Mutating a nanobody against a Pseudomonas DUF971 protein

The target is a DUF971 domain-containing protein from Pseudomonas, or possibly one domain of it: MLASTSCTPLKVLTPRLADRLRVFNQCARTLQQMGVRLLRIEPMENSLTIEPAAGFKIVGTQPVTGYQRHPSAGSTRYVVQFQGVTLEWREPISATRPEDWAHSTVH

The starting binder is a nanobody (VHH): QVQLQESGGGLVQPGGSLRLSCAASGFTFSDNSMYWVRQAPEKGLEWVSVISADTGKAYYADSVKGRFTVSRDNAKNTLYLQMNSLKPEDAAQYYCAKPRGGDSEPGGSVRGQGTQVTVSS

Backbone model:
């Protein structure tokens, strides 16, 4: 995906912006080294989209802040801040619930 | 304001079972993914399981898959952990927890006081 970094707002590439992009790239690398699949990579939005199992595991094992839950008709979107980057994932509500709520290692 | 109170711990023999409960108040329980974590002596905090908001999907640490079952009753604001086939390595203080909200506060998850699980022959 082509970022908007080529437009005139980029003429002010401050040390803060450079540091943010460095943090973003390091967070993405850390997630990939943990085996996390990156579904969407949006550096100008400071955002990474990941799978639900990875998101819930990160919340349970890693320091995160800014936890948010945004339900909608067919899914719930989750958002956290991890290593200075916004991570989000979407858990389907109705499409997987009958298959997932039988007793097993997955509900 | 937020309160989590765990119960149901105790002494059990290896292979035995326990059911932990966590009574929650001070927040909208059904809107929150709920976690079980545990801490054994001389060990750090270890994630055990999570059940997503509402009556959602359950996820487990590899060390407990197939033996532990997390569930929730949103009408009673209560989180449960059914622990079967208990092993000595499961002995720990067990806490229920919720992710912290907001965008301005550094810190960890909100936890209760915990309940002790002891496994010995």
């Amino acid at each position: 995906m082509l970022a908007s970094t080529s437009c005139t707002p980029l003429k002010v590439l401050t040390p803060r912006l450079a540091d943010r992009l460095r943090v973003f790239n390091q967070c993405a690398r850390t997630l990939q080294q943990m085996g996390v699949r990156l579904l969407r990579i949006e550096p100008m939005e400071n955002s990474l989209t990941i799978e639900p199992a990875a998101g819930f595991k990160i919340v349970g094992t890693q320091p995160v802040t800014g936890y948010q839950r945004h339900p909608s008709a067919g899914s719930t979107r989750y958002v956290v801040q991890f290593q200075g980057v916004t991570l989000e994932w979407r858990e389907p509500i109705s499409a997987t619930r009958p298959e997932d709520w039988a007793h097993s290692t997955v509900h | 304001q937020v309160q989590l109170q765990e119960s149901g711990g105790g002494l059990v023999q290896p292979g035995g079972s326990l059911r932990l409960s966590c009574a929650a108040s001070g927040f909208t329980f059904s809107d929150n993914s709920m976690y079980w974590v545990r801490q054994a002596p001389e060990k750090g905090l270890e994630w055990v399981s999570v059940i997503s908001a509402d009556t959602g999907k359950a996820y487990y640490a590899d060390s407990v898959k197939g033996r532990f079952t997390v569930s929730r009753d949103n009408a009673k604001n209560t989180l449960y952990l059914q622990m079967n086939s208990l092993k000595p390595e499961d002995a720990a203080q067990y806490y229920c927890a919720k992710p912290r909200g907001g965008d301005s506060e550094p810190g960890g998850s909100v936890r209760g006081q915990g309940t002790q699980v002891t496994v010995s022959s």

The site spans a target helix carrying Phe56, Val59 and Gly60, the following strand with Val64 and Thr65, a loop with Tyr67, and the strand residues Arg69, Tyr78 and Glu91. The nanobody meets it with all three binding loops (CDR1 to CDR3) and some framework. Numbering is sequential along each chain and follows no antibody scheme. All structures and binding effects here are predictions, with nothing measured.

1. Problem: Binder Gly56 in CDR2 only grazes target Arg97. What happens when p.Gly56Glu puts an acid there? Solution: The variant ranks worse than the start, which remains the best design so far. No reliable binding pose emerges, so contacts cannot explain the result. The loop may need glycine's flexibility more than it needs an opposite charge near the arginine.

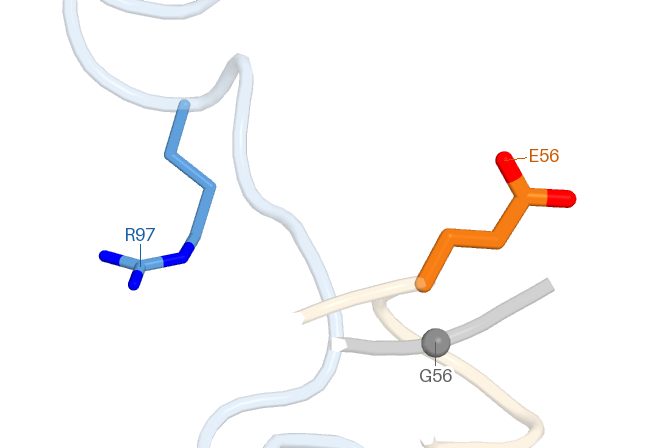
Binder p.Gly56Glu near target Arg97, with the old side chain in gray, the new one in orange and target residues in blue. The close-ups each come from a single predicted structure, whose polar contacts are dashed; the description keeps to bonds found in a majority of the models.

2. Problem: In CDR3, binder Gly101 brushes target Tyr67. How does p.Gly101Leu fare? Solution: It ranks better and becomes the best design so far. Leu101 rests against Tyr67, probably covering aromatic surface that glycine cannot reach. CDR2 gains contacts too: binder Asp54 hydrogen-bonds to target Tyr78, and binder Thr55 both touches and hydrogen-bonds to target Glu91.

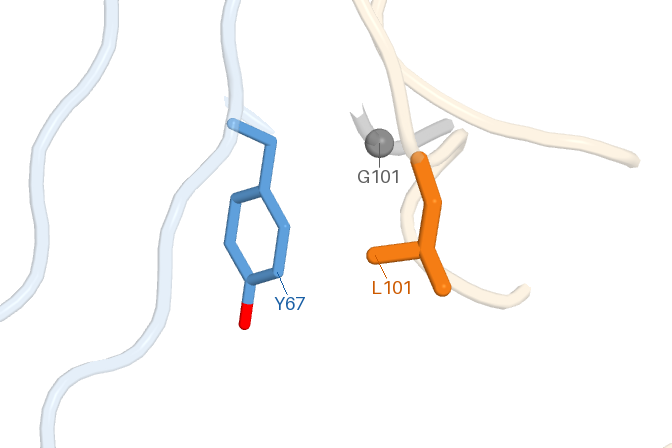
Binder p.Gly101Leu beside target Tyr67.

3. Problem: Binder Tyr59 in CDR2 lies against target Pro52, Ala53, Phe56 and Glu91, and hydrogen-bonds to that glutamate. What does the larger ring of p.Tyr59Trp do? Solution: This variant ranks far worse and is dropped. It has no convincing pose. Tryptophan may be too bulky for the space, and it lacks the hydroxyl suited to Glu91.

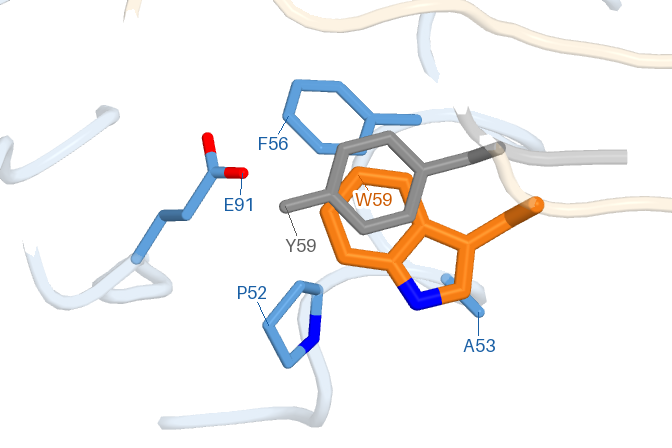
Binder p.Tyr59Trp with target Pro52, Ala53, Phe56 and Glu91.

4. Problem: Binder Ser33 in CDR1 scarcely reaches target Phe56 and Tyr78, while binder Pro106 in CDR3 skims target Val64 and Thr65. What comes of p.Ser33Trp + p.Pro106Ser? Solution: The pair ranks far better, and both mutations join Leu101 in the best design so far. Trp33 nestles among target Phe56, Val59, Tyr67 and Tyr78. Ser106 touches Val64, and their backbones hydrogen-bond. Binder Gly108 likewise pairs with target Val59, and binder Tyr35 bonds to the backbone of target Gly60, though some packing is lost elsewhere. Filling a hydrophobic patch and aligning CDR3 with the target backbone could both help, but neither mutation is tested alone.

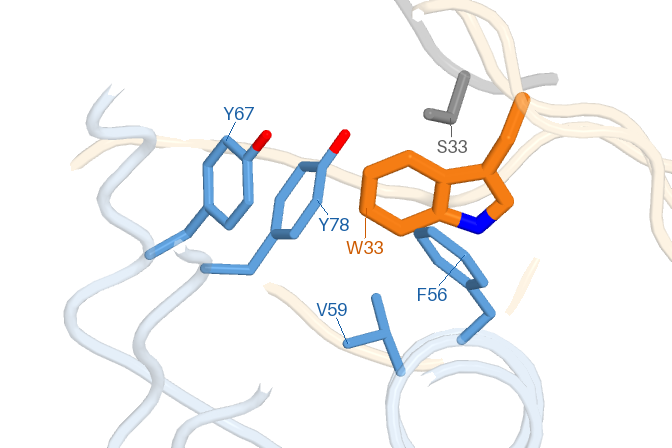
Binder p.Ser33Trp among target Phe56, Val59, Tyr67 and Tyr78.

5. Problem: Binder Ser109 in CDR3 touches target Gly60 and hydrogen-bonds to its backbone. Does the extra methyl group of p.Ser109Thr matter? Solution: The ranking is about the same, so serine stays. Thr109 still touches Gly60 but loses the hydrogen bond. The backbone bond from binder Ser106 to target Val64 also goes, as does the contact of binder Ser52 with target Phe56, suggesting that these interactions are dispensable here.

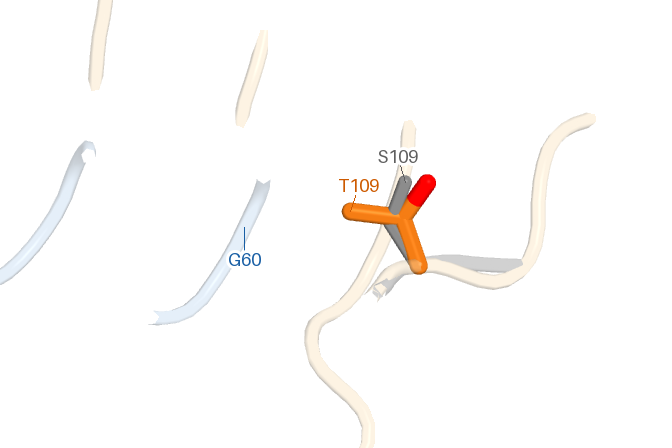
Binder p.Ser109Thr at target Gly60, with the old binder laid onto the new pose.

6. Problem: Binder Tyr35 in CDR1 lies against target Phe56 and Gly60 and hydrogen-bonds to their backbones, while binder Ser109 also bonds to Gly60. Where does p.Tyr35Val + p.Ser109Pro land? Solution: It ranks far worse and is set aside. The pose shifts, both new residues touch Gly60 without hydrogen bonds, and binder Ser106 leaves target Val64. Valine lacks tyrosine's reach and hydroxyl, and proline restricts the backbone, so either could be responsible.

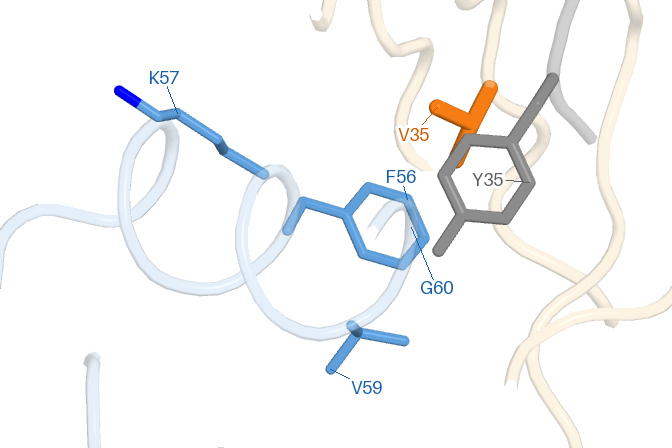
Binder p.Tyr35Val with target Phe56, Lys57, Val59 and Gly60.

7. Problem: Binder Leu101 rests on target Tyr67. With Trp33 and Ser106 now in the binder, what is the effect of reverting it through p.Leu101Gly? Solution: The reversion ranks far worse, and leucine is kept. No dependable pose is found, which suggests that covering Tyr67 matters even with Trp33 present.

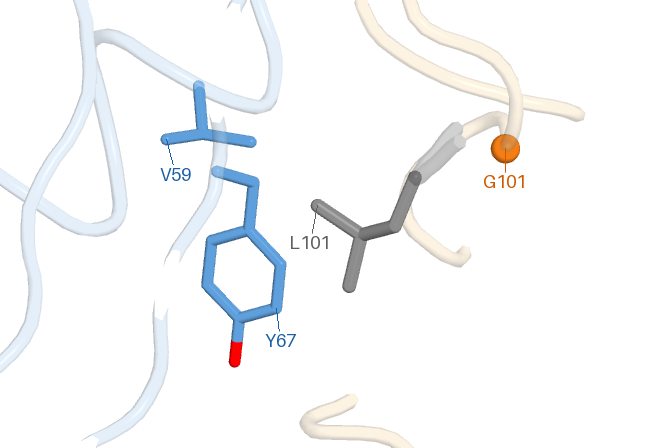
Binder p.Leu101Gly near target Val59 and Tyr67, with the variant laid onto the earlier design's pose.

8. Problem: Binder Thr55 in CDR2 touches and hydrogen-bonds to target Glu91. What if p.Thr55Val swaps its hydroxyl for a methyl group? Solution: The result ranks far worse, so threonine stays. The binder cannot be placed with confidence. Valine's side chain cannot hydrogen-bond to Glu91, but without a pose the cause of so large a drop is unclear.

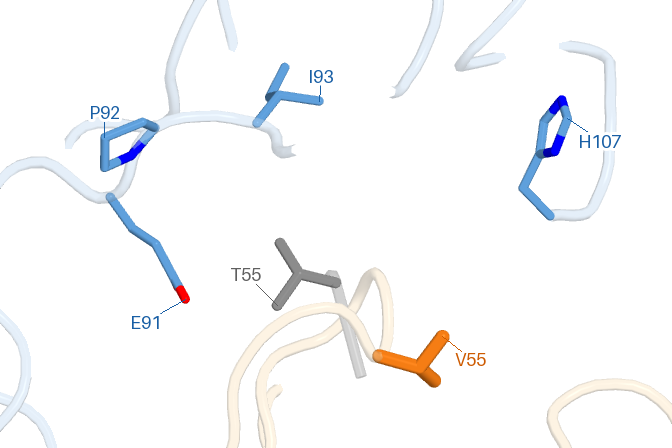
Binder p.Thr55Val with target Glu91, Pro92, Ile93 and His107.

9. Problem: At the same contact with target Glu91, how does binder p.Thr55Leu compare? Solution: It ranks about level with the best design so far and is not adopted. Leu55 leans on Glu91 without a hydrogen bond, while binder Lys57 newly touches Glu91 and bonds to the backbone of target Pro92. The threonine hydroxyl thus seems replaceable, perhaps because leucine allows compensating contacts that valine does not.

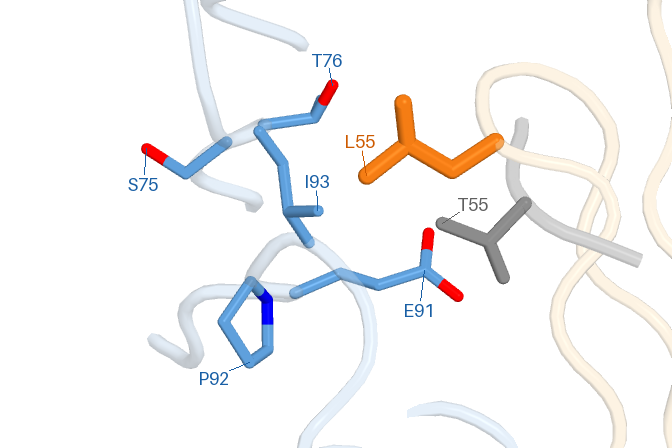
Binder p.Thr55Leu with target Ser75, Thr76, Glu91, Pro92 and Ile93.

10. Problem: Binder Tyr35 meets target Phe56 and Gly60 through packing and hydrogen bonds. What follows from p.Tyr35Lys, which brings another long hydrogen-bond donor? Solution: Lysine ranks far worse and is rejected. The variant yields no trustworthy pose. A flexible, charged chain is probably a poor substitute for a flat ring that holds its hydroxyl against the helix.

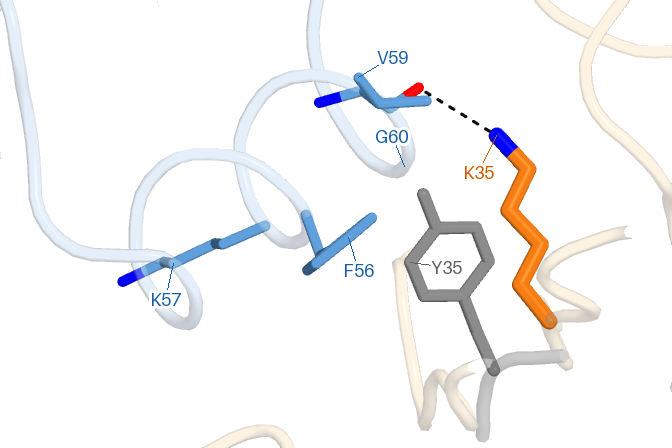
Binder p.Tyr35Lys with target Phe56, Lys57, Val59 and Gly60.

11. Problem: Binder Asp54 in CDR2 forms a salt bridge with target Arg69 and a hydrogen bond with target Tyr78. What does removing its charge with p.Asp54Ser do? Solution: The ranking hardly moves, and aspartate remains. Ser54 hydrogen-bonds to both partners, and binder Tyr59 regains packing against target Glu91. A small polar residue appears sufficient here, even without a charge.

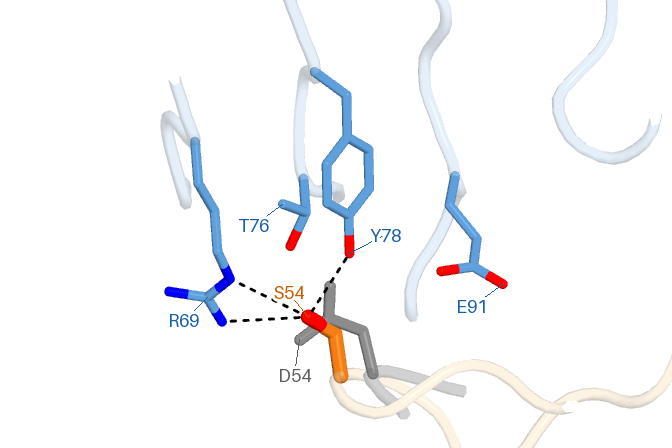
Binder p.Asp54Ser with target Arg69, Thr76, Tyr78 and Glu91.

12. Problem: In CDR3, binder Ser104 lightly touches target Thr65, and binder Ser109 bonds to target Gly60. How does p.Ser104Tyr + p.Ser109Gly rank? Solution: Far worse, and neither mutation is kept. Tyr104 lies against Thr65, Gly109 only grazes target Val59, and binder Ser106 loses its backbone bond to target Val64. Variant 5 tolerates the same hydrogen-bond losses, so those alone are an unlikely explanation. Lost Gly60 packing, a looser loop or the bulky tyrosine could each contribute.

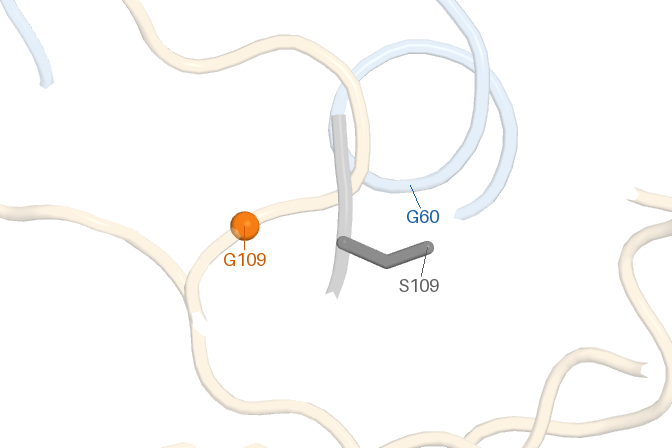
Binder p.Ser109Gly beside target Gly60.

13. Problem: Binder Val50 in CDR2 sits against target Phe56. What happens when p.Val50Ala shortens it? Solution: The variant ranks far worse, leaving valine in place. Ala50 has no consistent target contact, and the pose shifts. Despite new contacts elsewhere, binder Tyr35 loses its packing against Phe56 and its bonds to the helix backbone. Valine's bulk probably helps seat the binder on the helix.

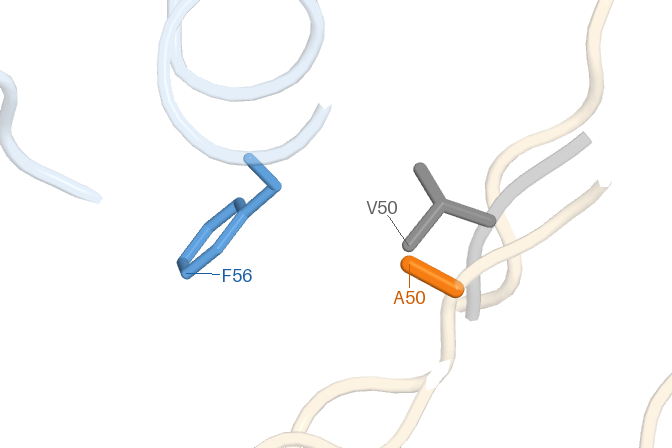
Binder p.Val50Ala beside target Phe56.

14. Problem: The backbone of binder Gly108 in CDR3 hydrogen-bonds to those of target Val59 and Gln62. What does adding a ring through p.Gly108Tyr bring? Solution: It ranks far worse and is discarded. No credible pose remains. Such a close approach between backbones probably leaves little room for a side chain.

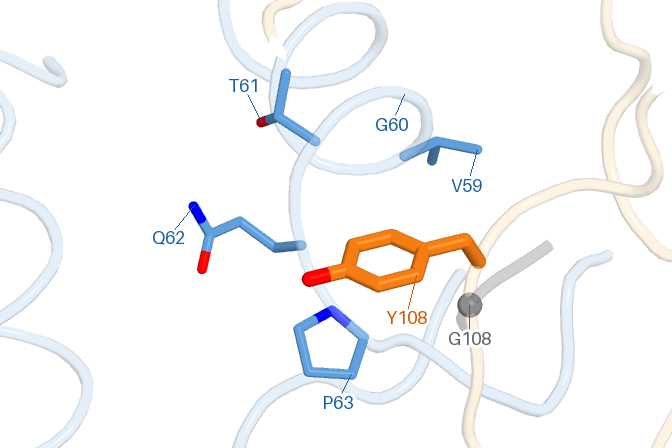
Binder p.Gly108Tyr with target Val59, Gly60, Thr61, Gln62 and Pro63.

15. Problem: Binder Ser106 pairs with the backbone of target Val64, and binder Gly108 with target Val59 and Gln62. What about p.Ser106Gly + p.Gly108Asn? Solution: Together they rank far worse, and the best design so far stands. The pose is uncertain. Asparagine may crowd position 108, as tyrosine might, and glycine at 106 may loosen the loop, but their effects cannot be separated.

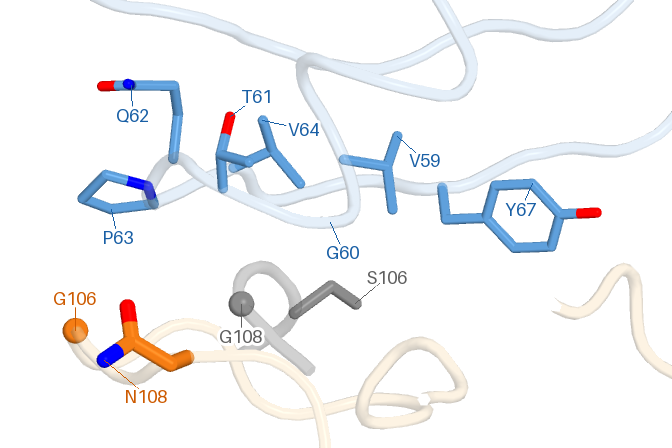
Binder p.Ser106Gly + p.Gly108Asn near target Val59 to Val64 and Tyr67, with the variant laid onto the earlier design's pose.

16. Problem: Binder Trp33 contacts target Phe56, Val59, Tyr67 and Tyr78, while binder Ser106 holds target Val64. What is the effect of p.Trp33Phe + p.Ser106Gly? Solution: This combination ranks far worse and is not kept. Phe33 reaches the same partners, but Gly106 merely brushes target Thr65. The pose shifts, and binder Tyr35 trades its bonds to target Phe56 and Gly60 for bonding to Val59. The smaller ring may fill the patch less well, the glycine may release CDR3, or both.

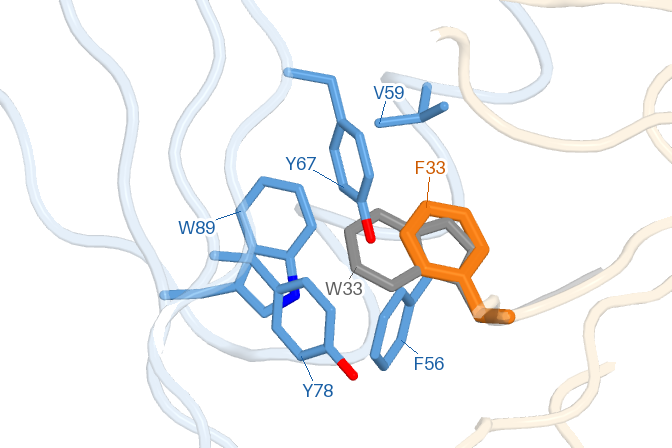
Binder p.Trp33Phe among target Phe56, Val59, Tyr67, Tyr78 and Trp89, with the old binder laid onto the new pose.

The best design overall is variant 4, carrying p.Ser33Trp + p.Gly101Leu + p.Pro106Ser. It ranks far better than the start, and its interface is predicted with moderate confidence.

Its sequence is: QVQLQESGGGLVQPGGSLRLSCAASGFTFSDNWMYWVRQAPEKGLEWVSVISADTGKAYYADSVKGRFTVSRDNAKNTLYLQMNSLKPEDAAQYYCAKPRLGDSESGGSVRGQGTQVTVSS

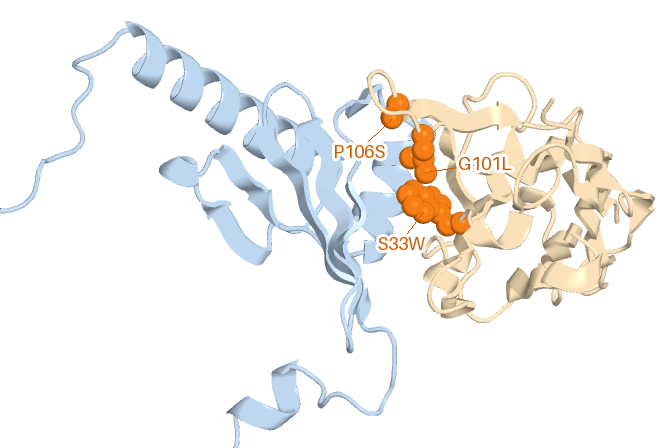
The whole final complex, with the target in pale blue, the binder in pale orange and side chains that differ from the start as orange spheres.

What does this target want from a binder? The predictions favor hydrophobic cover for target Phe56, Val59, Tyr67 and Tyr78, supplied by binder Trp33, Val50 and Leu101. They also favor tyrosines at binder positions 35 and 59, which combine ring packing with hydrogen bonds to the target's helix backbone and Glu91, respectively. Framework Trp47 adds a contact with target Lys57.

Around that core, the predictions favor a small polar residue at binder position 54, either aspartate or serine, facing target Arg69 and Tyr78. Binder Ser52 and Thr55 meet target Glu91, with leucine also tolerated at 55. In CDR3, small residues (Ser106, Gly108 and serine or threonine at 109) let the binder run close along the target backbone from Val59 to Val64.

On the binder, the predictions argue against shrinking Val50 or Leu101, and against lysine at 35, valine at 55, glutamate at 56, tryptophan at 59 or a bulky side chain at 108. Phe33, Val35, Tyr104, Gly106, Asn108, Pro109 and Gly109 are disfavored only as members of pairs, so their individual effects remain uncertain.